Q: The target is a PTS EIIA type-4 domain-containing protein from Atopobiaceae.

Target sequence: MMKLLLVSHGDLAAGMASVLSNFFGMREVSSACVSIERGAQGLAEDVSAFFDACGDEQVVICSDLMGGSANQTVMPWLERENTVLVAGMNLPLLLQLAMVTGDVTLDEVRGMVEEARQGVVVMNDLTFEMGDDDE

Starting minibinder: MSMAEKLERVLRRFVREHRPSRETALILHGLAFTAFILRKNIEPFANYVENMLRVSDLSPRTQRLVRELAERLIEAIRQ

Predicted structure:
Amino acid sequence: MMKLLLVSHGDLAAGMASVLSNFFGMREVSSACVSIERGAQGLAEDVSAFFDACGDEQVVICSDLMGGSANQTVMPWLERENTVLVAGMNLPLLLQLAMVTGDVTLDEVRGMVEEARQGVVVMNDLTFEMGDDDE
Amino acid sequence: MSMAEKLERVLRRFVREHRPSRETALILHGLAFTAFILRKNIEPFANYVENMLRVSDLSPRTQRLVRELAERLIEAIRQ
Repeated sequence: MMKLLLVSHGDLAAGMASVLSNFFGMREVSSACVSIERGAQGLAEDVSAFFDACGDEQVVICSDLMGGSANQTVMPWLERENTVLVAGMNLPLLLQLAMVTGDVTLDEVRGMVEEARQGVVVMNDLTFEMGDDDE
Repeated sequence: MSMAEKLERVLRRFVREHRPSRETALILHGLAFTAFILRKNIEPFANYVENMLRVSDLSPRTQRLVRELAERLIEAIRQ
């Protein structure tokens, strides 16, 4: 079963994990962060411990800012087999990943990312068409 | 017809039928998107709808419309 790990600057990943469980009733998702107190080294230690507990299971890591300290800290894990890293996570992406009951392919992750991007919307631009009744 | 097109049609007909305020229509649009994201396992969607309504300060009419559209979206996803 694929394991999902969220990493971020500060409490962002933990907050997203709590929404998945508390509002959507999904299973607990692992999270870790770069904090001011422990820096990137603290995240590196937490991530190493996470992977030590994983056997050959697939892991999908989701980070916040691409190239930021959380993302940088987990980039070396791209060398591990069965590991996928996605930067720029949002709740629509995490909802799709948290529903997975087996493994995912890269093509499936790419599709999830395409759909998740649609969840970042300038709401001022949204309109509804009226009168198209017979499709 | 793709699922995205199917849910968009459900939303358009619902909005035309009920003529909600702009604010309510935006909420309903977001609801349809969330259902689409969860289409492959729609069970968490009902949990979310009830939790969102519990914490929101929405009019009774808007709450009813949210629940009604949620039901129609679930039906459309399940066929």

A: All structures here, and all verdicts on whether binding rises, falls or holds, are computed rather than measured.

Q: Would the binder mutant Arg22Gln outcompete the starting design, our baseline?

A: Plausibly not; they look evenly matched, so the baseline stays. In helix 2, either residue hydrogen-bonds to the backbone of target Leu126, suggesting that this bond needs no positive charge. Binder Asn47 also gains a hydrogen bond to the backbone of target Phe24, without evident benefit.

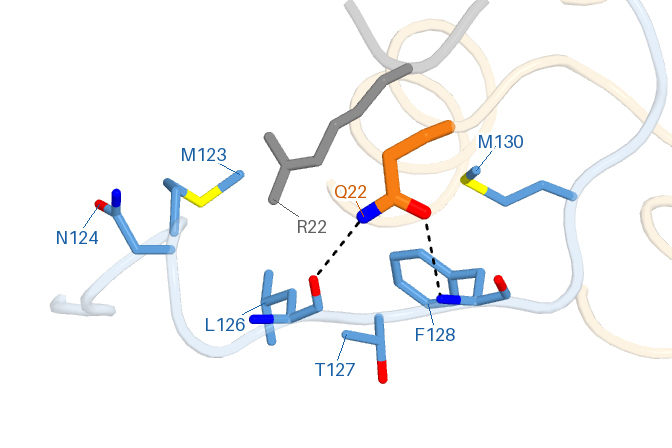
Arg22Gln near target Leu126 and Phe128, with the old side chain gray, the new one orange and target residues blue. Only one of the repeated predictions is pictured each time, with dashes for its possible hydrogen bonds; the description keeps to bonds found in a majority of the models.

Q: Will the target be bound less tightly after Pro44Ala/Tyr48Leu?

A: Yes, less tightly in the prediction, so both are dropped. In helix 3, binder Pro44 rests against target Phe24 and Met26, and binder Tyr48 against that same phenylalanine. The mutant cannot be placed reliably on the target, so its contacts are unknown, and neither replacement can be blamed alone.

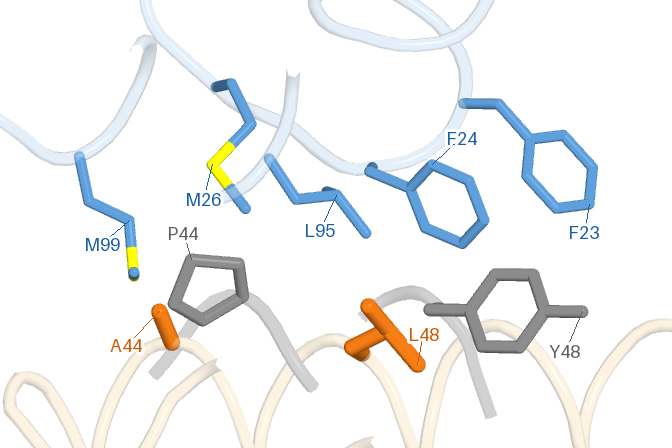
Pro44Ala/Tyr48Leu beside target Phe23, Phe24 and Met26.

Q: Rank Arg9Tyr against the baseline: which binds more strongly?

A: Neither; they look equivalent in the model. Binder Arg9, in helix 1, lies against target Glu135, while tyrosine finds no lasting contact. Arginine stays, though its contact seems dispensable.

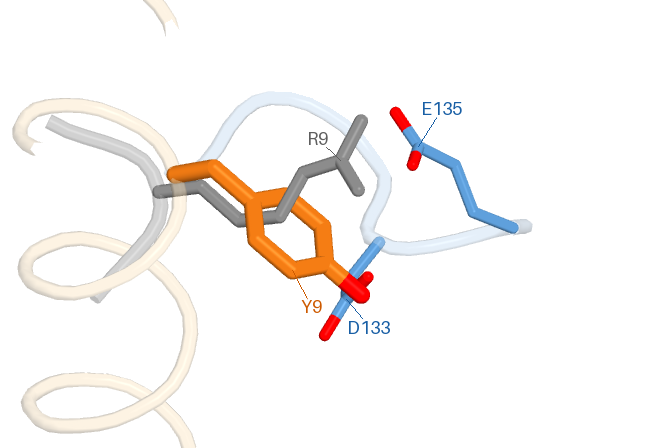
Arg9Tyr with target Asp133 and Glu135.

Q: How would binding shift if the binder took on Arg9Met?

A: It would probably not shift. Methionine also gives up target Glu135 at no predicted cost, further suggesting that a positive charge here adds little. The baseline is unchanged.

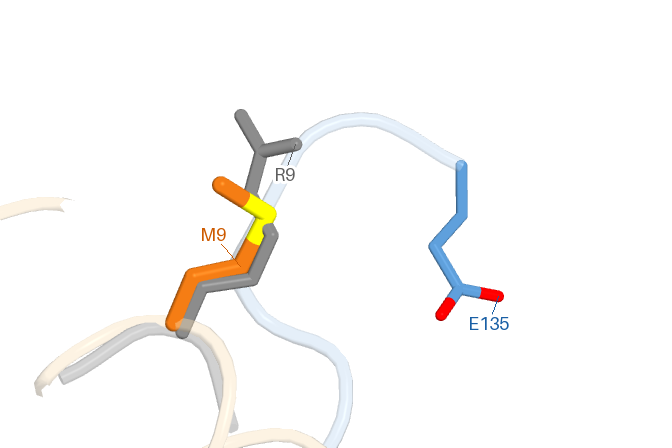
Arg9Met with target Glu135.

Q: Would Leu38Ala outcompete the baseline?

A: Yes, it is predicted to, and it becomes the new baseline. Leucine in binder helix 2 touches target Phe24, Leu95 and Met99, whereas alanine reaches only Met99. Meanwhile, binder Asn47 settles against target Phe24 and hydrogen-bonds to its backbone. The smaller side chain may give helix 3 room to sit more snugly.

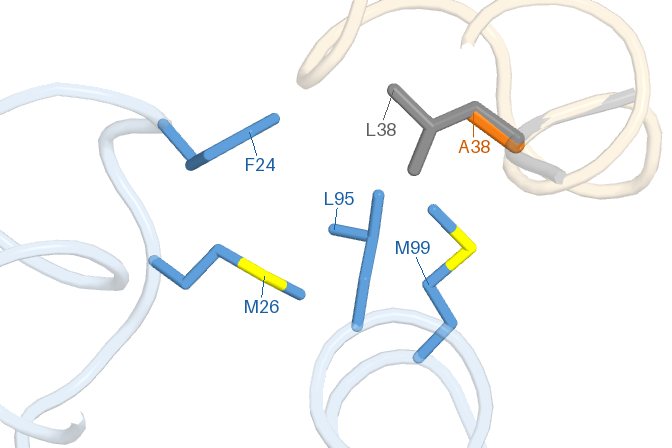
Leu38Ala among target Phe24, Leu95 and Met99.

Q: Will the target be held less tightly after Leu26Tyr/Gln63Arg?

A: Yes, a looser hold is expected, and neither is kept. At binder position 26, in helix 2, both leucine and tyrosine meet target Met123, Leu126 and Phe128. Binder position 63, in helix 4, has no stable contact either way. These contacts do not explain the loss.

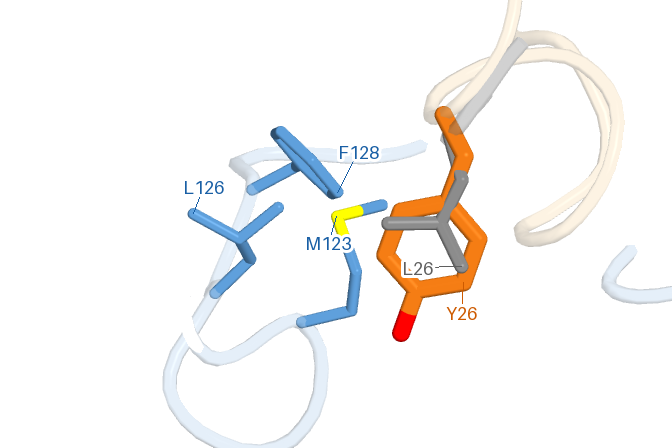
Leu26Tyr beside target Met123, Leu126 and Phe128.

Q: Which binds more strongly, Tyr48Ile or the baseline?

A: The baseline, by a wide predicted margin, so tyrosine stays. Binder Tyr48 lies against target Phe23 and Phe24, with a backbone-to-backbone hydrogen bond to Phe23. Isoleucine instead touches target Phe24 and Met26, and the binder shifts position. Binder Ile37 loses target Leu95, binder Pro44 loses target Phe24, and binder Asn47 loses its hydrogen bond. New contacts, from binder Asn41 to target Met99 and binder Met52 to target Phe24, do not compensate. A flat ring probably fits the two phenylalanines better than a short, branched side chain.

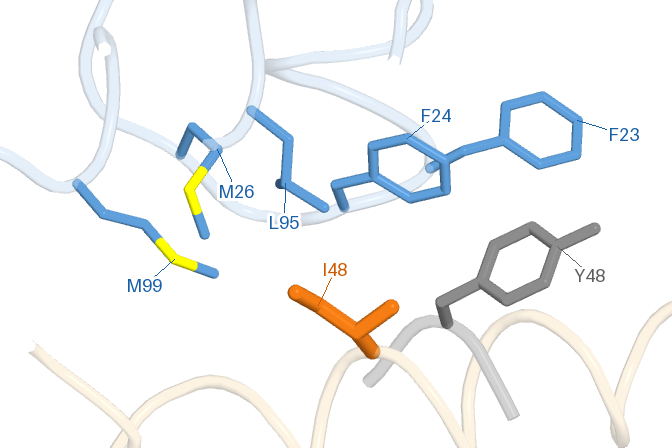
Tyr48Ile with target Phe23, Phe24 and Met26.

Q: How would binding respond to Glu23Gln?

A: It would probably strengthen, and this mutant becomes the baseline. Neither residue at this helix 2 position steadily touches the target, but neighboring binder Arg22 gains contact with target Met130. Removing a negative charge might free that arginine or ease repulsion from the target's acidic tail.

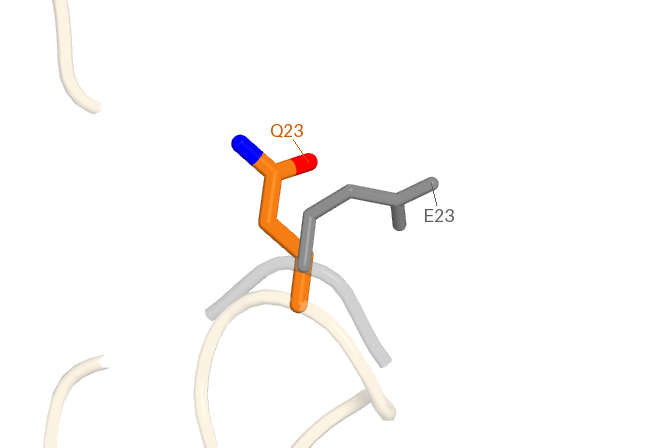
Glu23Gln, with no target residue close enough to draw.

Q: Would Ser21Gly/Val55Phe beat the baseline to the target?

A: No, plausibly it would lose, so both are discarded. Binder Ser21, in a loop, has no regular partner, and glycine only grazes target Met130. In helix 3, binder Phe55 presses on target Phe23, which valine only brushed. However, binder Arg22 loses its hydrogen bond to target Leu126. Glycine may loosen the loop, though the two effects cannot be separated.

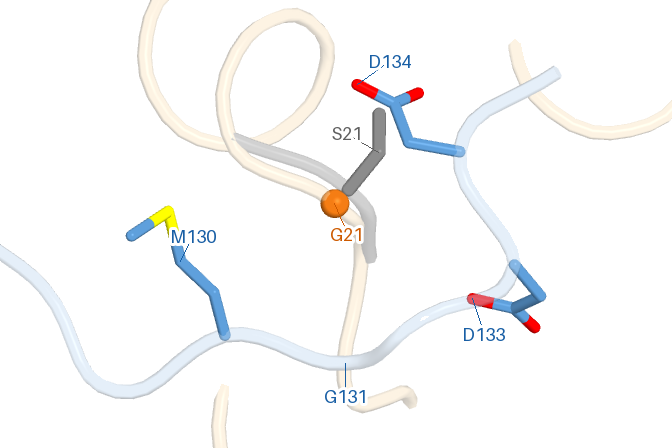
Ser21Gly near target Met130, Gly131 and Asp133.

Q: Will binding be less tight after Tyr48Phe?

A: No, it is modelled as equally tight, and tyrosine is retained. Phenylalanine keeps the backbone hydrogen bond to target Phe23 and the contact with target Phe24, although packing against Phe23 lapses. Set beside isoleucine, this suggests that the ring matters and the hydroxyl is optional.

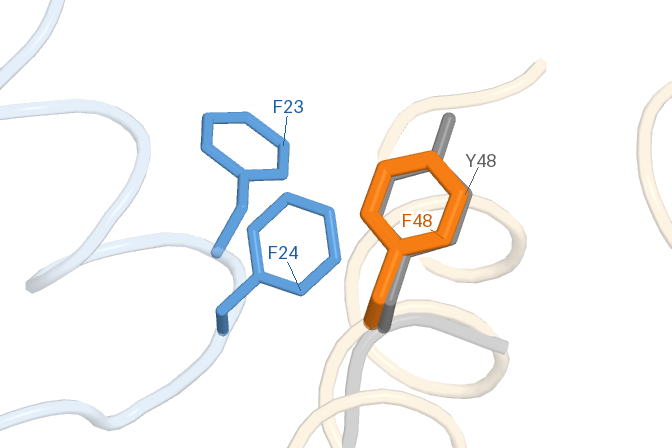
Tyr48Phe beside target Phe23 and Phe24.

Q: How does Leu26Gly rank against the baseline?

A: They look equivalent in predicted strength, so leucine remains. Glycine only skims target Met123 and Phe128, where leucine nestles against both and target Leu126. Even a well-connected hydrophobic side chain can apparently contribute little overall.

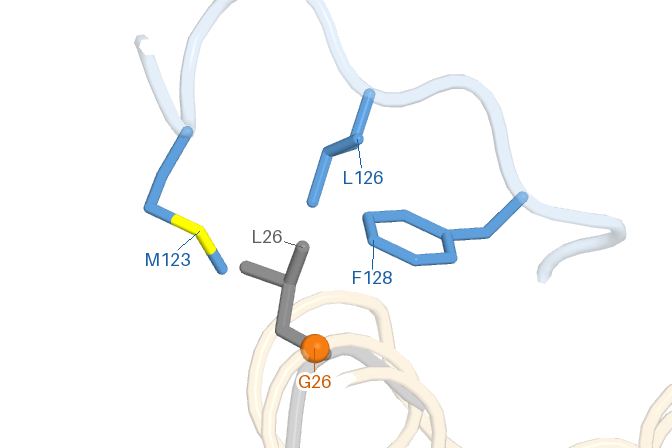
Leu26Gly with target Met123, Leu126 and Phe128.

Q: How would binding shift with Ser21Glu/Ile37Trp?

A: It would likely weaken, and the pair is set aside. Binder position 21 still has no stable contact. In helix 2, binder Ile37 sits among target Pro92, Leu95, Gln96 and Glu115; tryptophan trades the last for target Gly119. Binder Thr34 gains target Phe24 and binder Lys40 gains target Met99 and Met112, but binder Phe33 loses target Pro92, Gln118 and Gly119. The bulky tryptophan may crowd it out, though the glutamate could share the blame.

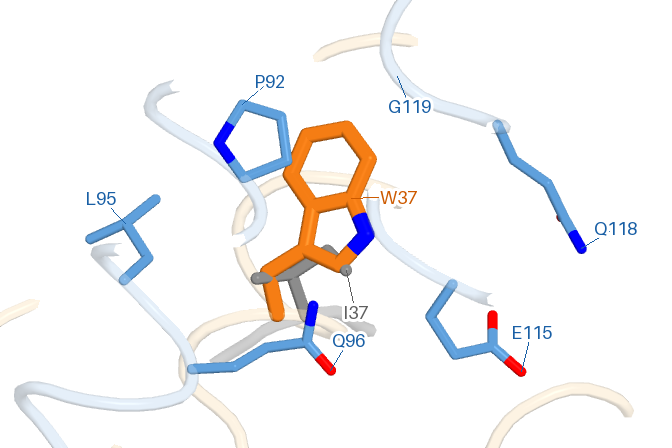
Ile37Trp among target Pro92, Leu95, Gln96 and Gly119.

Q: Would Leu11Phe/Phe14His outcompete the baseline?

A: Yes, plausibly it would, and both helix 1 replacements carry forward. Binder Leu11 has no consistent contact in the current baseline, whereas phenylalanine reaches target Phe128. Binder position 14 makes none before or after. Packing between aromatic rings could explain the gain, but neither replacement is assessed alone.

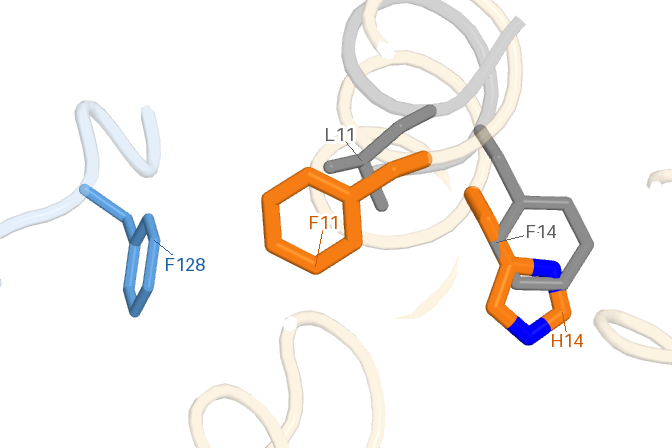
Leu11Phe/Phe14His with target Phe128.

Q: Will the target be bound less tightly after Ile37Arg?

A: Yes, far less tightly by prediction, so isoleucine stays. Arginine keeps the same neighbors and adds hydrogen bonds to target Gln118 and the backbone of target Glu115. Binder Ala38 gains target Leu95, while binder Tyr48 stops packing against target Phe23. Burying a long, charged side chain in this partly hydrophobic site may cost more than the new bonds repay.

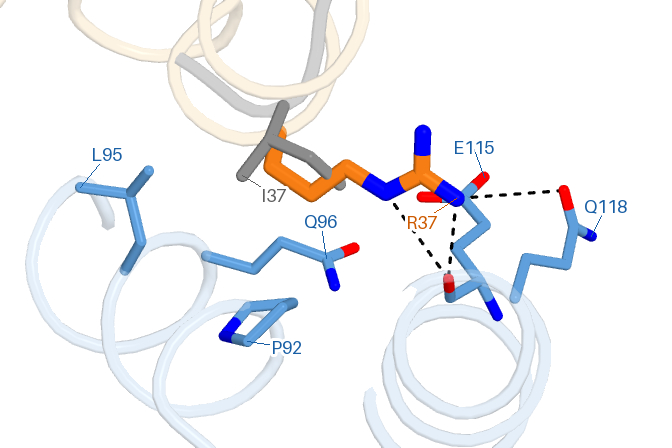
Ile37Arg among target Pro92, Leu95, Glu115 and Gln118.

Q: Rank Glu8Asp/Ala46Arg against the baseline: which is stronger?

A: Neither, according to the model, so the baseline holds. Binder positions 8, in helix 1, and 46, in helix 3, lack persistent target contacts with either the old or the new residues.

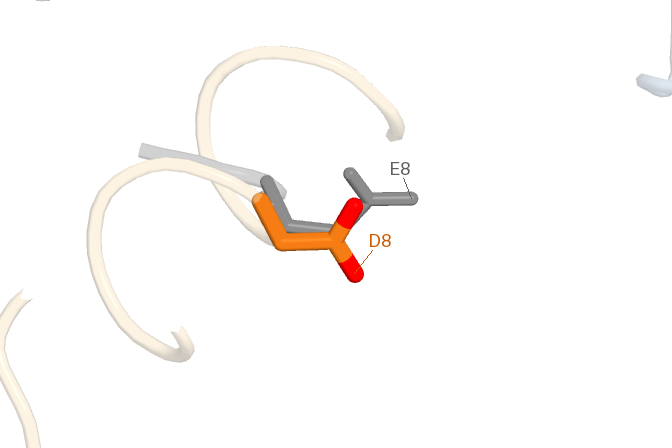
Glu8Asp, with no target residue near enough to show.

Q: What would Met1Pro do to binding?

A: Probably nothing. The binder's first residue lies outside the helices and has no lasting hold on the target as methionine or proline. Methionine is kept.

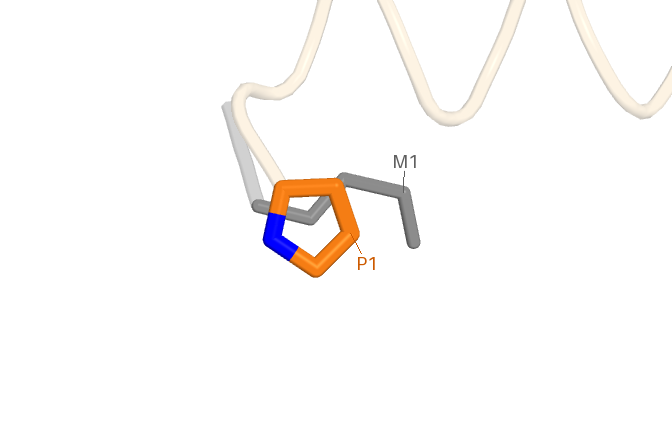
Met1Pro, with no target residue within drawing range.

Q: Would Met1Pro/Glu8Asp together outcompete the baseline?

A: Plausibly not; they look evenly matched. Neither position engages the target before or after, and the pair is not adopted.

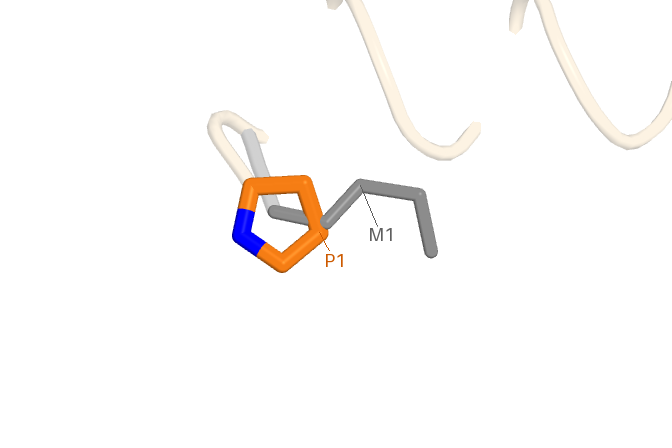
Met1Pro from the paired mutant, with no target residue close enough to appear.

Q: Will Ala46Arg alone loosen binding?

A: No, it is expected to stay equally tight. Like alanine, arginine finds no steady partner on the target, in line with the earlier pairing. Alanine remains.

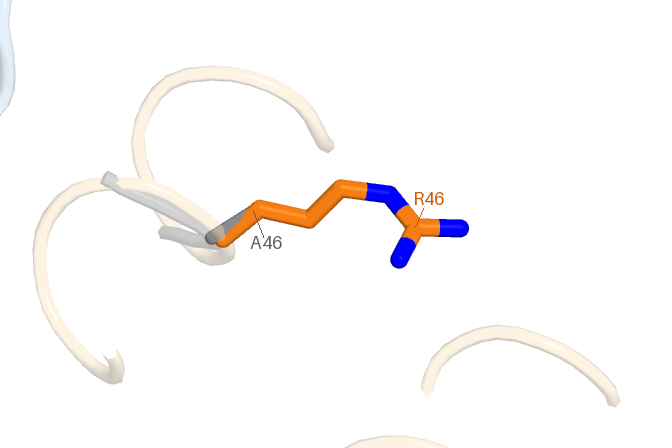
Ala46Arg, with no target residue nearby to draw.

Q: Which binds more strongly, Phe11Glu/Asn41Leu or the baseline?

A: The baseline is predicted to be far stronger, and it stands. At binder position 11, glutamate hardly reaches target Phe128, where phenylalanine made firm contact. Binder loop position 41 touches target Met99 either way. Binder Pro44 also loses target Phe24 and Met99, and binder Tyr48 loses its packing with target Phe23. A carboxylate is probably a poor substitute for a ring beside target Phe128, but Asn41Leu may contribute too.

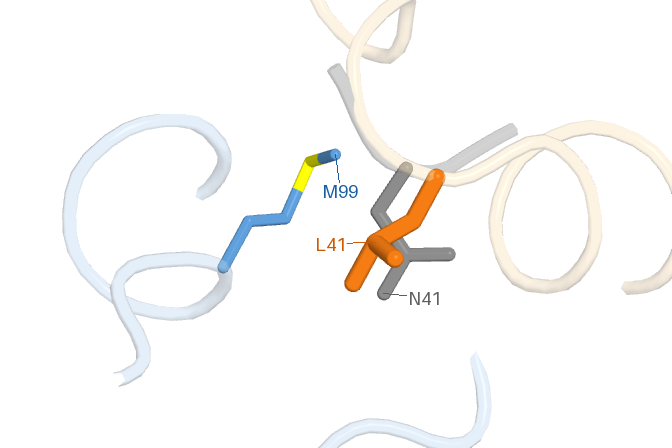
Asn41Leu beside target Met99.

Q: Which design comes out best overall?

A: The one carrying Leu11Phe/Phe14His/Glu23Gln/Leu38Ala. It is predicted to bind far better than the start, and its interface is modelled with confidence.

Final sequence: MSMAEKLERVFRRHVREHRPSRQTALILHGLAFTAFIARKNIEPFANYVENMLRVSDLSPRTQRLVRELAERLIEAIRQ

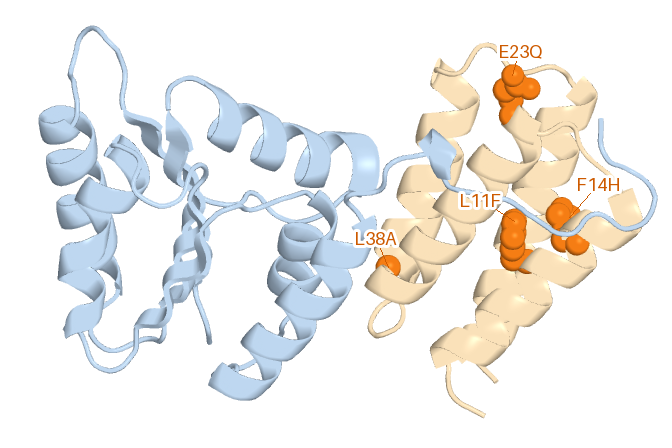
The final complex, with the target pale blue, the binder pale orange and side chains that differ from the start as orange spheres.

Q: What does this target want from a binder?

A: The predictions favor an aromatic ring at binder position 48, either tyrosine or phenylalanine, facing target Phe23 and Phe24. Binder Pro44 and Val55 add packing around that patch, while binder Asn47 and Asn51 hydrogen-bond to its backbone.

Along helix 2, they favor a compact hydrophobic residue such as isoleucine at position 37 and a small one such as alanine at 38. Nearby, binder Phe33 covers target Pro92, Gln118 and Gly119, and binder Arg39 forms a salt bridge with target Glu115, though neither is varied.

Toward the target's tail, they favor binder Phe11 against target Phe128, at least alongside binder His14. They also favor glutamine over glutamate at binder position 23, and accept arginine or glutamine as the hydrogen-bonding residue at 22. Binder positions 1, 8, 9 and 46 appear indifferent to the replacements tried.

The clearest things to avoid are isoleucine at binder position 48 and arginine at 37. Tryptophan at 37 and glutamate at 11 are also suspect, though each appears only in a paired mutant. Overall, the predictions favor side chains that suit their site in size and polarity over those that simply add contacts.